Biochemist: The target is a BapA prefix-like domain-containing protein from Acinetobacter indicus, possibly just one domain of it. The binder is a nanobody, numbered sequentially along its chain.

Target: MPNIAVTSKETQQLLLSADTNTVTLSENSVVKIDTAIEDVASITREGNAAIVNLKNGEKIVIESYFDDPLDSHHIVFDNGEQLYWAEFANAAGEILPTIKYHFIETIRVC

Starting nanobody: QVQLQESGGGLVQAGGSLRLSCAASGSLSSSDDVGWYRQAPGKQREFVAISVLQFRFYAGSVKGRFTISRDNAKNTVYLQMNSLEPEDTAVYYCNVRRGYTQYWGQGTQVTVSA

A model of the two together, with the target as the first chain:
Amino acid sequence: MPNIAVTSKETQQLLLSADTNTVTLSENSVVKIDTAIEDVASITREGNAAIVNLKNGEKIVIESYFDDPLDSHHIVFDNGEQLYWAEFANAAGEILPTIKYHFIETIRVC
Amino acid sequence: QVQLQESGGGLVQAGGSLRLSCAASGSLSSSDDVGWYRQAPGKQREFVAISVLQFRFYAGSVKGRFTISRDNAKNTVYLQMNSLEPEDTAVYYCNVRRGYTQYWGQGTQVTVSA
């Protein structure tokens, strides 16, 4: 199971960091998943959950992703070297035909 | 309500640089996503760059050439565009996302001649 880190956009504080395949969002968040984009098959919507389907058949479930129209959550993938923002839905919550990955150039120093 | 006004567009030769500015009339929150999109004639509007928390994301086609920055004290977002190519010709739109609400500027034309 990959590490998932959830950071609040409202407070900028880390809400969760755990090796898990399921998280529930309680507020406007950035969800960082320690998974290479090459391992992602698709991102789909089930109800108000965003489902990250991996090529190995595993699923990462992000509950409440689409619950609140006042939230603009994001999914970011981290392969250990680079971060990628996944553009997989439009602002109305409709799933795009393909995931568009956007490179991030942010250097993190602990 | 947030009103956005872009400036800095114009005509430039390939290899040149431009800096776009986007002034917001209302206060921007640190939780607001701010970004740039562009639309070439006959094409769909496409993502260019977005600033989310401390992260800055770029379309692959502009990576290494464009830099988004943000001055919270001035309620202003910038797009520094270097090494411009004719394919960068488009109307550039400033965007603010606050939940499901998006605010758009009216756009500024960037034309890159060969």
């Amino acid at each position: 199971m990959p590490n998932i880190a959830v950071t609040s956009k409202e407070t900028q504080q880390l809400l969760l960091s755990a090796d898990t395949n399921t998280v529930t969002l309680s507020e406007n968040s950035v969800v960082k998943i320690d998974t290479a984009i090459e391992d992602v098959a698709s991102i789909t919507r089930e109800g108000n959950a965003a489902i990250v389907n991996l090529k190995n058949g595993e699923k990462i479930v992000i509950e409440s992703y689409f619950d609140d129209p006042l939230d603009s959550h994001h999914i970011v993938f981290d392969n250990g070297e680079q971060l990628y923002w996944a553009e997989f839905a439009n602002a109305a919550g409709e799933i795009l035909p393909t995931i568009k990955y956007h490179f991030i150039e942010t250097i993190r120093v602990c | 309500q947030v009103q956005l006004q872009e400036s800095g567009g114009g005509l430039v030769q390939a290899g040149g640089s431009l800096r776009l500015s986007c002034a917001a009339s209302g206060s921007l929150s640190s939780s607001d996503d701010v970004g740039w999109y562009r639309q070439a004639p006959g094409k769909q509007r496409e993502f260019v760059a977005i600033s989310v928390l401390q992260f800055r994301f770029y379309a692959g086609s502009v990576k290494g050439r464009f830099t988004i920055s943000r001055d919270n004290a001035k309620n202003t977002v910038y797009l520094q565009m270097n090494s411009l190519e004719p394919e960068d010709t488009a109307v550039y739109y400033c965007n603010v996302r606050r939940g499901y609400t998006q605010y758009w500027g009216q756009g500024t034309q960037v034309t890159v001649s060969a």

Where is the site?

Structural biologist: It spans target strands carrying His74, Trp85 and His102 through Thr106, and loops carrying Lys9, Glu10 and Asp68 through Ser72. The starting nanobody has no reliably modelled position on the target. All structures and binding effects here are computational predictions, not laboratory measurements.

Biochemist: How would you characterise the nanobody with tyrosine 58 to phenylalanine, arginine 98 to serine and tyrosine 100 to proline?

Structural biologist: Predicted binding improves, making this the best design so far. A defined complex appears. In CDR2, Phe58 hydrogen-bonds backbone to backbone with target Phe103 and rests against Glu105. In CDR3, Pro100 meets target Leu70, while Ser98 has no lasting contact. No single replacement can take the credit.

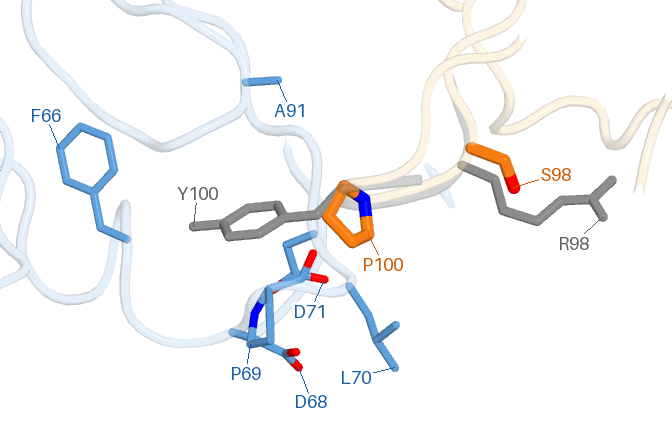
Tyrosine 100 to proline and arginine 98 to serine near target Asp68, Leu70 and Asp71, with old side chains gray, new ones orange and target residues blue. Dashes in these pictures mark polar contacts in a single prediction; the description keeps to bonds found in a majority of the models.

Biochemist: Do glutamine 54 to leucine, phenylalanine 58 to tyrosine and proline 100 to tyrosine push affinity up or down?

Structural biologist: Down, in the prediction. The complex becomes uncertain, so the contacts of Phe58 and Pro100 have no identifiable successors. Gln54, in CDR2, has no stable contact to lose, which leaves the cause unclear.

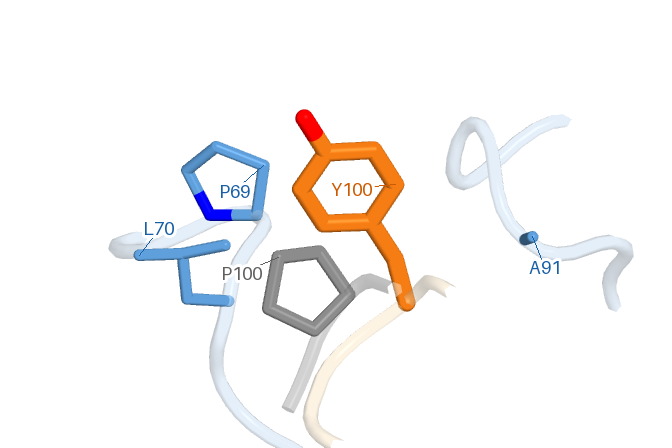
Proline 100 to tyrosine near target Pro69, Leu70 and Ala91.

Biochemist: Is the design with leucine 53 to isoleucine, phenylalanine 58 to tyrosine and proline 100 to tyrosine tighter or looser?

Structural biologist: Neither; predicted affinity roughly matches the best design so far, which stays. CDR2's Ile53 keeps target Lys9, Gln12 and Val30 but loses Thr7. Tyr58 keeps its backbone bond but leaves target Glu105. Tyr100 trades target Leu70 for Ala91, Ala92 and a backbone bond with Pro69. Gains and losses may cancel.

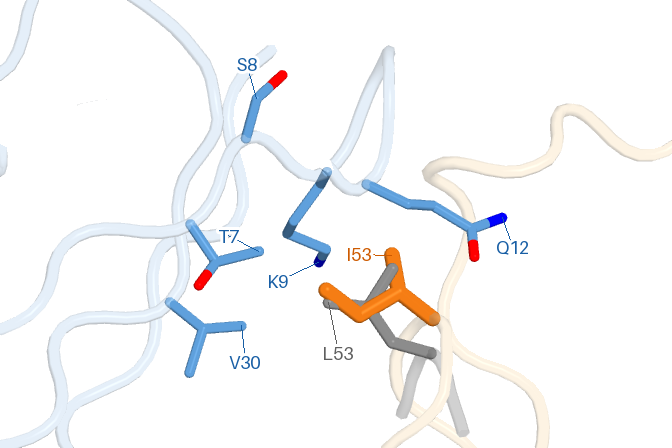
Leucine 53 to isoleucine among target Thr7, Lys9, Gln12 and Val30.

Biochemist: Up, down or flat for phenylalanine 57 to methionine, phenylalanine 58 to tyrosine and glycine 99 to arginine?

Structural biologist: Down, as modelled. Beforehand, CDR2's Phe57 lies against target Trp85 and Ile104, and CDR3's Gly99 grazes Leu70. Afterwards the nanobody cannot be placed reliably, so contacts cannot single out a cause.

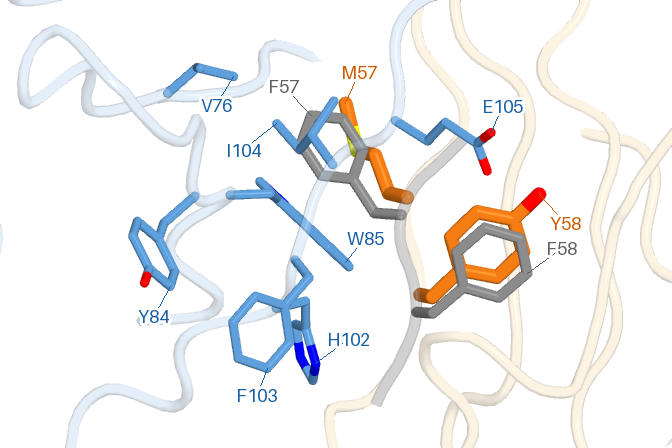
Phenylalanine 57 to methionine and phenylalanine 58 to tyrosine near target Trp85, Phe103, Ile104 and Glu105.

Biochemist: Characterise the effect of isoleucine 50 to glutamate, phenylalanine 57 to methionine and glycine 99 to lysine.

Structural biologist: Predicted binding improves greatly, and all three carry forward. Where CDR2's Ile50 has no regular partner, Glu50 hydrogen-bonds to target His74, which loses its bond to nanobody Asp33. Flexible Met57 keeps target Trp85 and Ile104 and adds His74. Lys99 reaches what glycine cannot, forming salt bridges with target Glu10, Asp68 and Asp71. Each suits its surroundings, but their shares of the gain are unresolved.

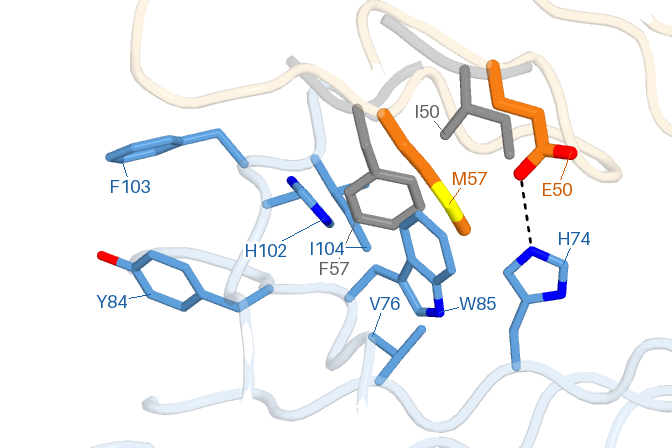
Phenylalanine 57 to methionine and isoleucine 50 to glutamate near target His74, Trp85 and Ile104.

Biochemist: Which way does arginine 97 to threonine move affinity?

Structural biologist: Down, by prediction, so arginine stays. In CDR3, Arg97 rests against target Ser72, which threonine only brushes. That small change in contact does not by itself explain the drop.

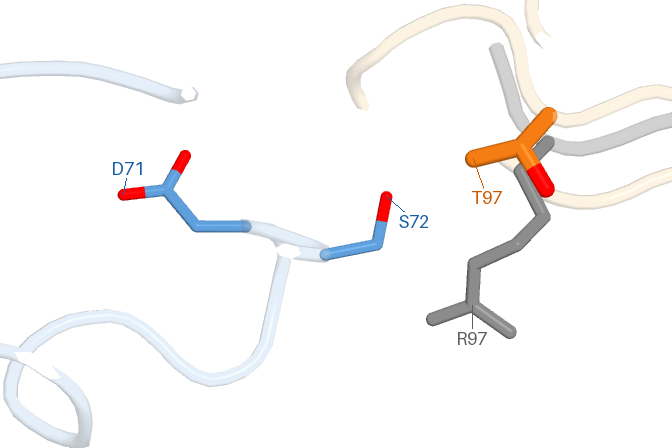
Arginine 97 to threonine beside target Asp71 and Ser72.

Biochemist: Is phenylalanine 58 to tyrosine alone tighter or looser than the best design so far?

Structural biologist: Tighter in the model, so the original tyrosine returns. Both residues make the backbone bond with target Phe103 and lie against Glu105. A hydroxyl might suit that polar neighbourhood, but no new contact accounts for the gain.

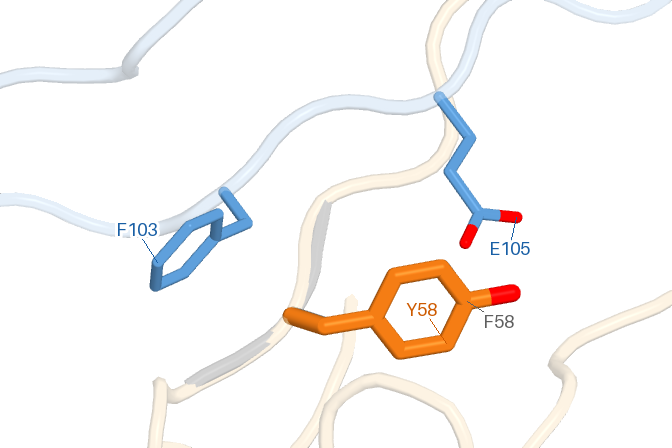
Phenylalanine 58 to tyrosine beside target Phe103 and Glu105.

Biochemist: Up, down or flat for glutamine 54 to glutamate?

Structural biologist: Essentially flat, as computed, and glutamine stays. Either residue now touches target Thr106 and bonds backbone to backbone with Ile107. That bond needs no particular side chain, which may be why the charge matters little.

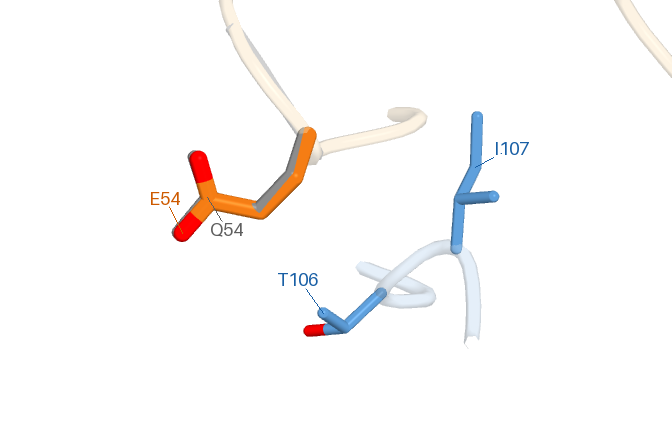
Glutamine 54 to glutamate beside target Thr106 and Ile107.

Biochemist: What is the binding outcome of methionine 57 to isoleucine?

Structural biologist: Improved predicted binding, and it becomes the best design so far. Ile57 keeps target Trp85 and Ile104 and exchanges His74 for His102, while nanobody Phe55 gains Thr106. Isoleucine's branch near the backbone favours extended strands, so it may steady this segment while fitting the hydrophobic patch.

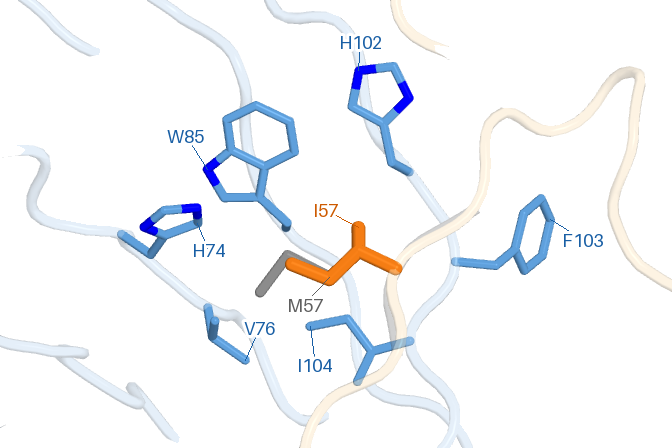
Methionine 57 to isoleucine among target His74, Trp85, His102 and Ile104.

Biochemist: Do aspartate 33 to threonine, glutamine 54 to glutamate and proline 100 to tyrosine raise or lower affinity?

Structural biologist: They lower predicted affinity. CDR1's Asp33 forms a salt bridge with target Lys9 and a hydrogen bond to Ser72; neutral threonine merely skims Lys9. Glu54 adds target Thr106 as Phe55 loses it, and Tyr100, like proline, hardly reaches Leu70. Lys99 gains target Glu10 but loses Asp68 and Leu70. I suspect the missing aspartate, though it is not isolated.

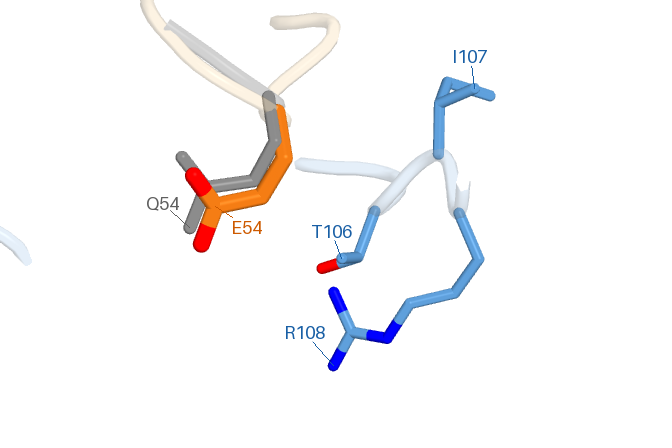
Glutamine 54 to glutamate near target Thr106, Ile107 and Arg108.

Biochemist: Tighter or looser with glutamine 54 to glutamate, isoleucine 57 to methionine and lysine 99 to glycine?

Structural biologist: Neither; modelled affinity is about level, so nothing carries forward. Glu54 adds target Thr106, Met57 swaps His102 for His74, and Pro100 picks up Pro69. Gly99 gives up the salt bridges to target Asp68 and Asp71. Either the new contacts compensate, or those bridges contribute less than their appearance suggests.

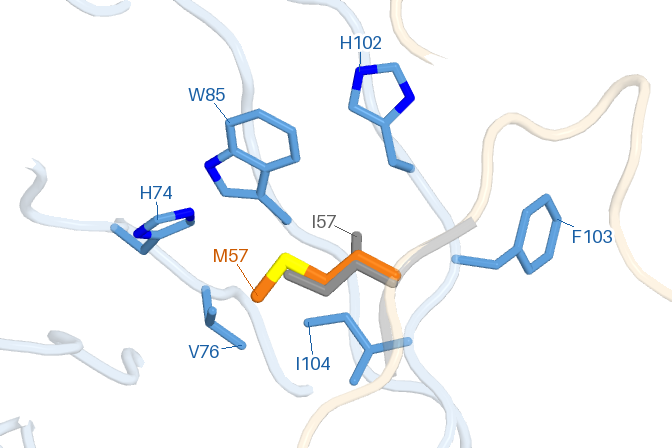
Isoleucine 57 to methionine among target His74, Trp85, His102 and Ile104.

Biochemist: Up, down or flat for serine 31 to tryptophan, isoleucine 57 to leucine and proline 100 to threonine?

Structural biologist: Sharply down in the prediction. CDR1's Trp31 presses against target Lys9 and Glu10, which serine only grazes, and neighbouring Ser30 loses its hydrogen bond to target Gln12. Leu57 loses target His102, Thr100 makes only glancing contacts, and Lys99 loses Asp68 and Leu70. The bulky ring may displace CDR1, but any of the replacements could contribute.

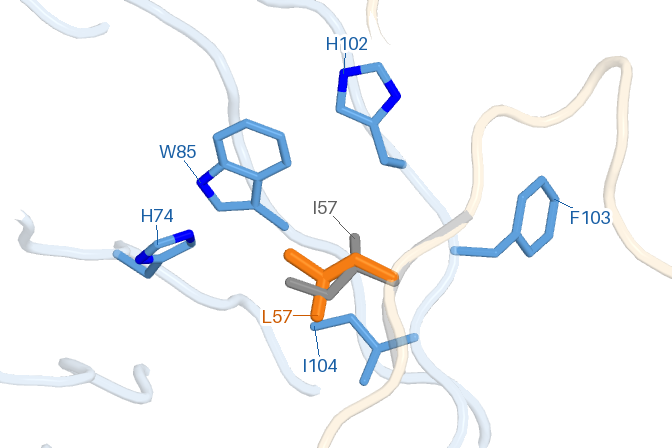
Isoleucine 57 to leucine near target Trp85, His102 and Ile104.

Biochemist: How would you characterise glutamate 50 to histidine, valine 52 to phenylalanine and glutamine 54 to tryptophan?

Structural biologist: Predicted binding is severely impaired. His50 lies against target Trp85 and gives up the His74 hydrogen bond, which Asp33 takes over. Phe52 leaves target Lys9 and adds Val30, Val76 and Trp85, while Trp54 reaches Thr7 and Gln12. Meanwhile, nanobody Ser30 and Leu53 lose target Gln12, and Asp33 fits less closely against Lys9. Together, these rings may crowd CDR2 and disturb its neighbours.

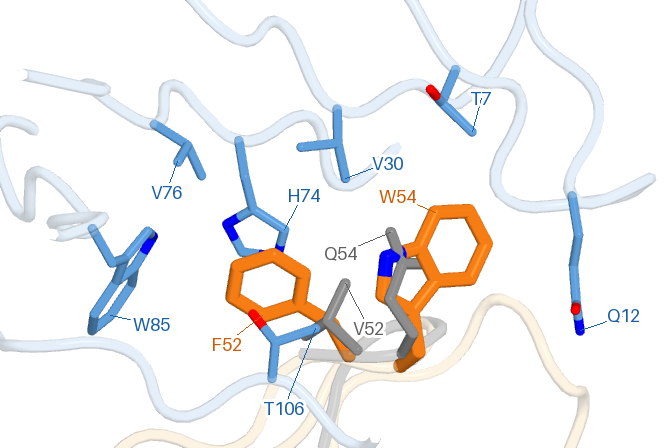
Glutamine 54 to tryptophan and valine 52 to phenylalanine near target Thr7, Gln12, Val30 and Trp85.

Biochemist: With Ile57 in place, does glutamine 54 to glutamate alone push affinity up or down?

Structural biologist: Neither direction, the prediction suggests. Glutamate keeps the backbone bond with target Ile107 and adds contact with Thr106, to no clear benefit. Glutamine stays.

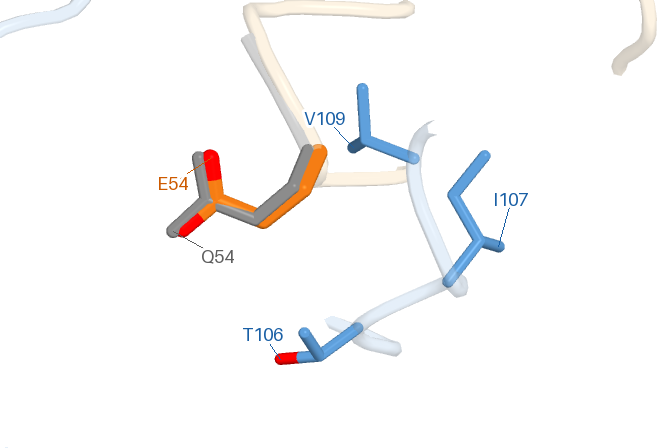
Glutamine 54 to glutamate near target Thr106, Ile107 and Val109.

Biochemist: Is the design with arginine 97 to serine tighter or looser?

Structural biologist: Neither; computed affinity is much the same, and arginine remains. Serine loses the contact with target Ser72 altogether, so that contact seems dispensable here and is a poor explanation for the threonine result.

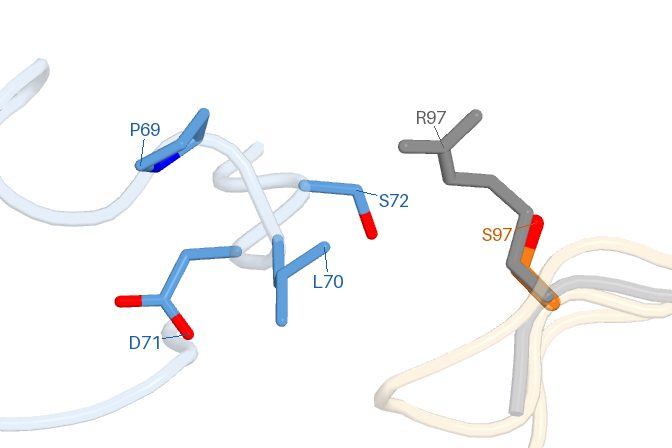
Arginine 97 to serine near target Leu70, Asp71 and Ser72.

Biochemist: Up, down or flat for arginine 97 to tryptophan?

Structural biologist: About flat, as predicted, so it is not adopted. Trp97 keeps target Ser72, settles against Leu70 and hydrogen-bonds to its backbone. Nanobody Asp33 loses its bond to Ser72, perhaps offsetting those additions.

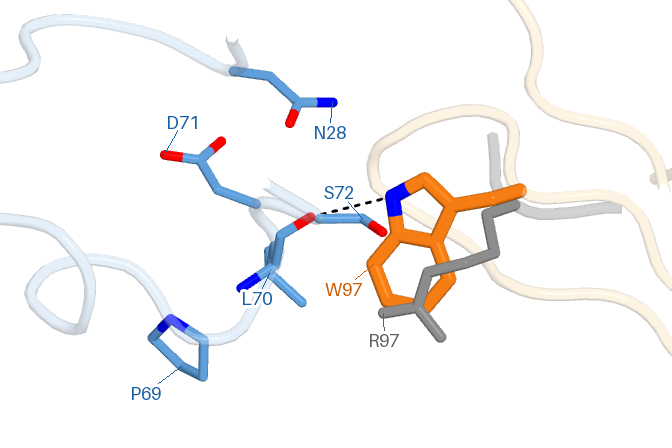
Arginine 97 to tryptophan near target Leu70, Asp71 and Ser72.

Biochemist: Which design is best overall?

Structural biologist: The one reached with methionine 57 to isoleucine. It differs from the start by Glu50, Ile57, Ser98, Lys99 and Pro100, and has far better predicted binding and a confidently modelled interface.

Its sequence: QVQLQESGGGLVQAGGSLRLSCAASGSLSSSDDVGWYRQAPGKQREFVAESVLQFRIYAGSVKGRFTISRDNAKNTVYLQMNSLEPEDTAVYYCNVRSKPTQYWGQGTQVTVSA

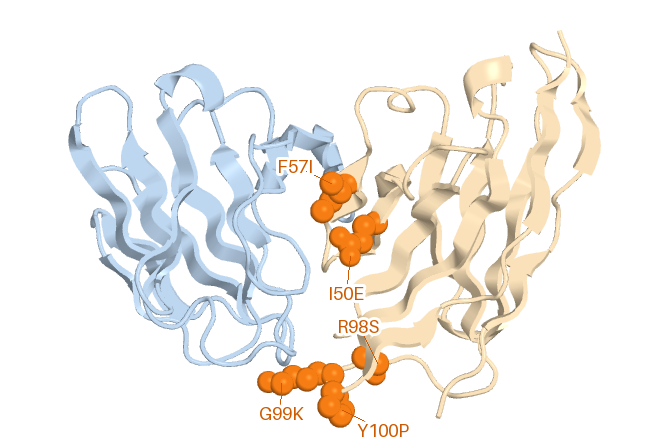
The whole final complex, with the target pale blue, the nanobody pale orange and side chains that differ from the start as orange spheres.

Biochemist: What does this target want from a binder?

Structural biologist: The predictions favour a CDR2 running alongside the target's strand, with Gln54, Arg56 and Tyr58 bonding through their backbones to target Ile107, Glu105 and Phe103. Hydrophobic Val52, Leu53, Phe55, Ile57 and framework Phe47 cover the adjoining surface, including target Val30, Trp85 and Ile104. Single replacements support isoleucine over methionine at 57 and tyrosine over phenylalanine at 58, while 54 accepts glutamine or glutamate.

Around that core, the favoured design pairs Glu50 with target His74, Asp33 with Lys9, and Ser30 with Gln12. Lys99 complements the target's acidic loop, though it may be dispensable. Position 97 tolerates serine or tryptophan, but threonine is disfavoured.

The predictions also argue against the combinations that put bulky rings at 31 or at 50, 52 and 54, or that remove Asp33. Extra contacts that displace existing polar ones bring no predicted gain.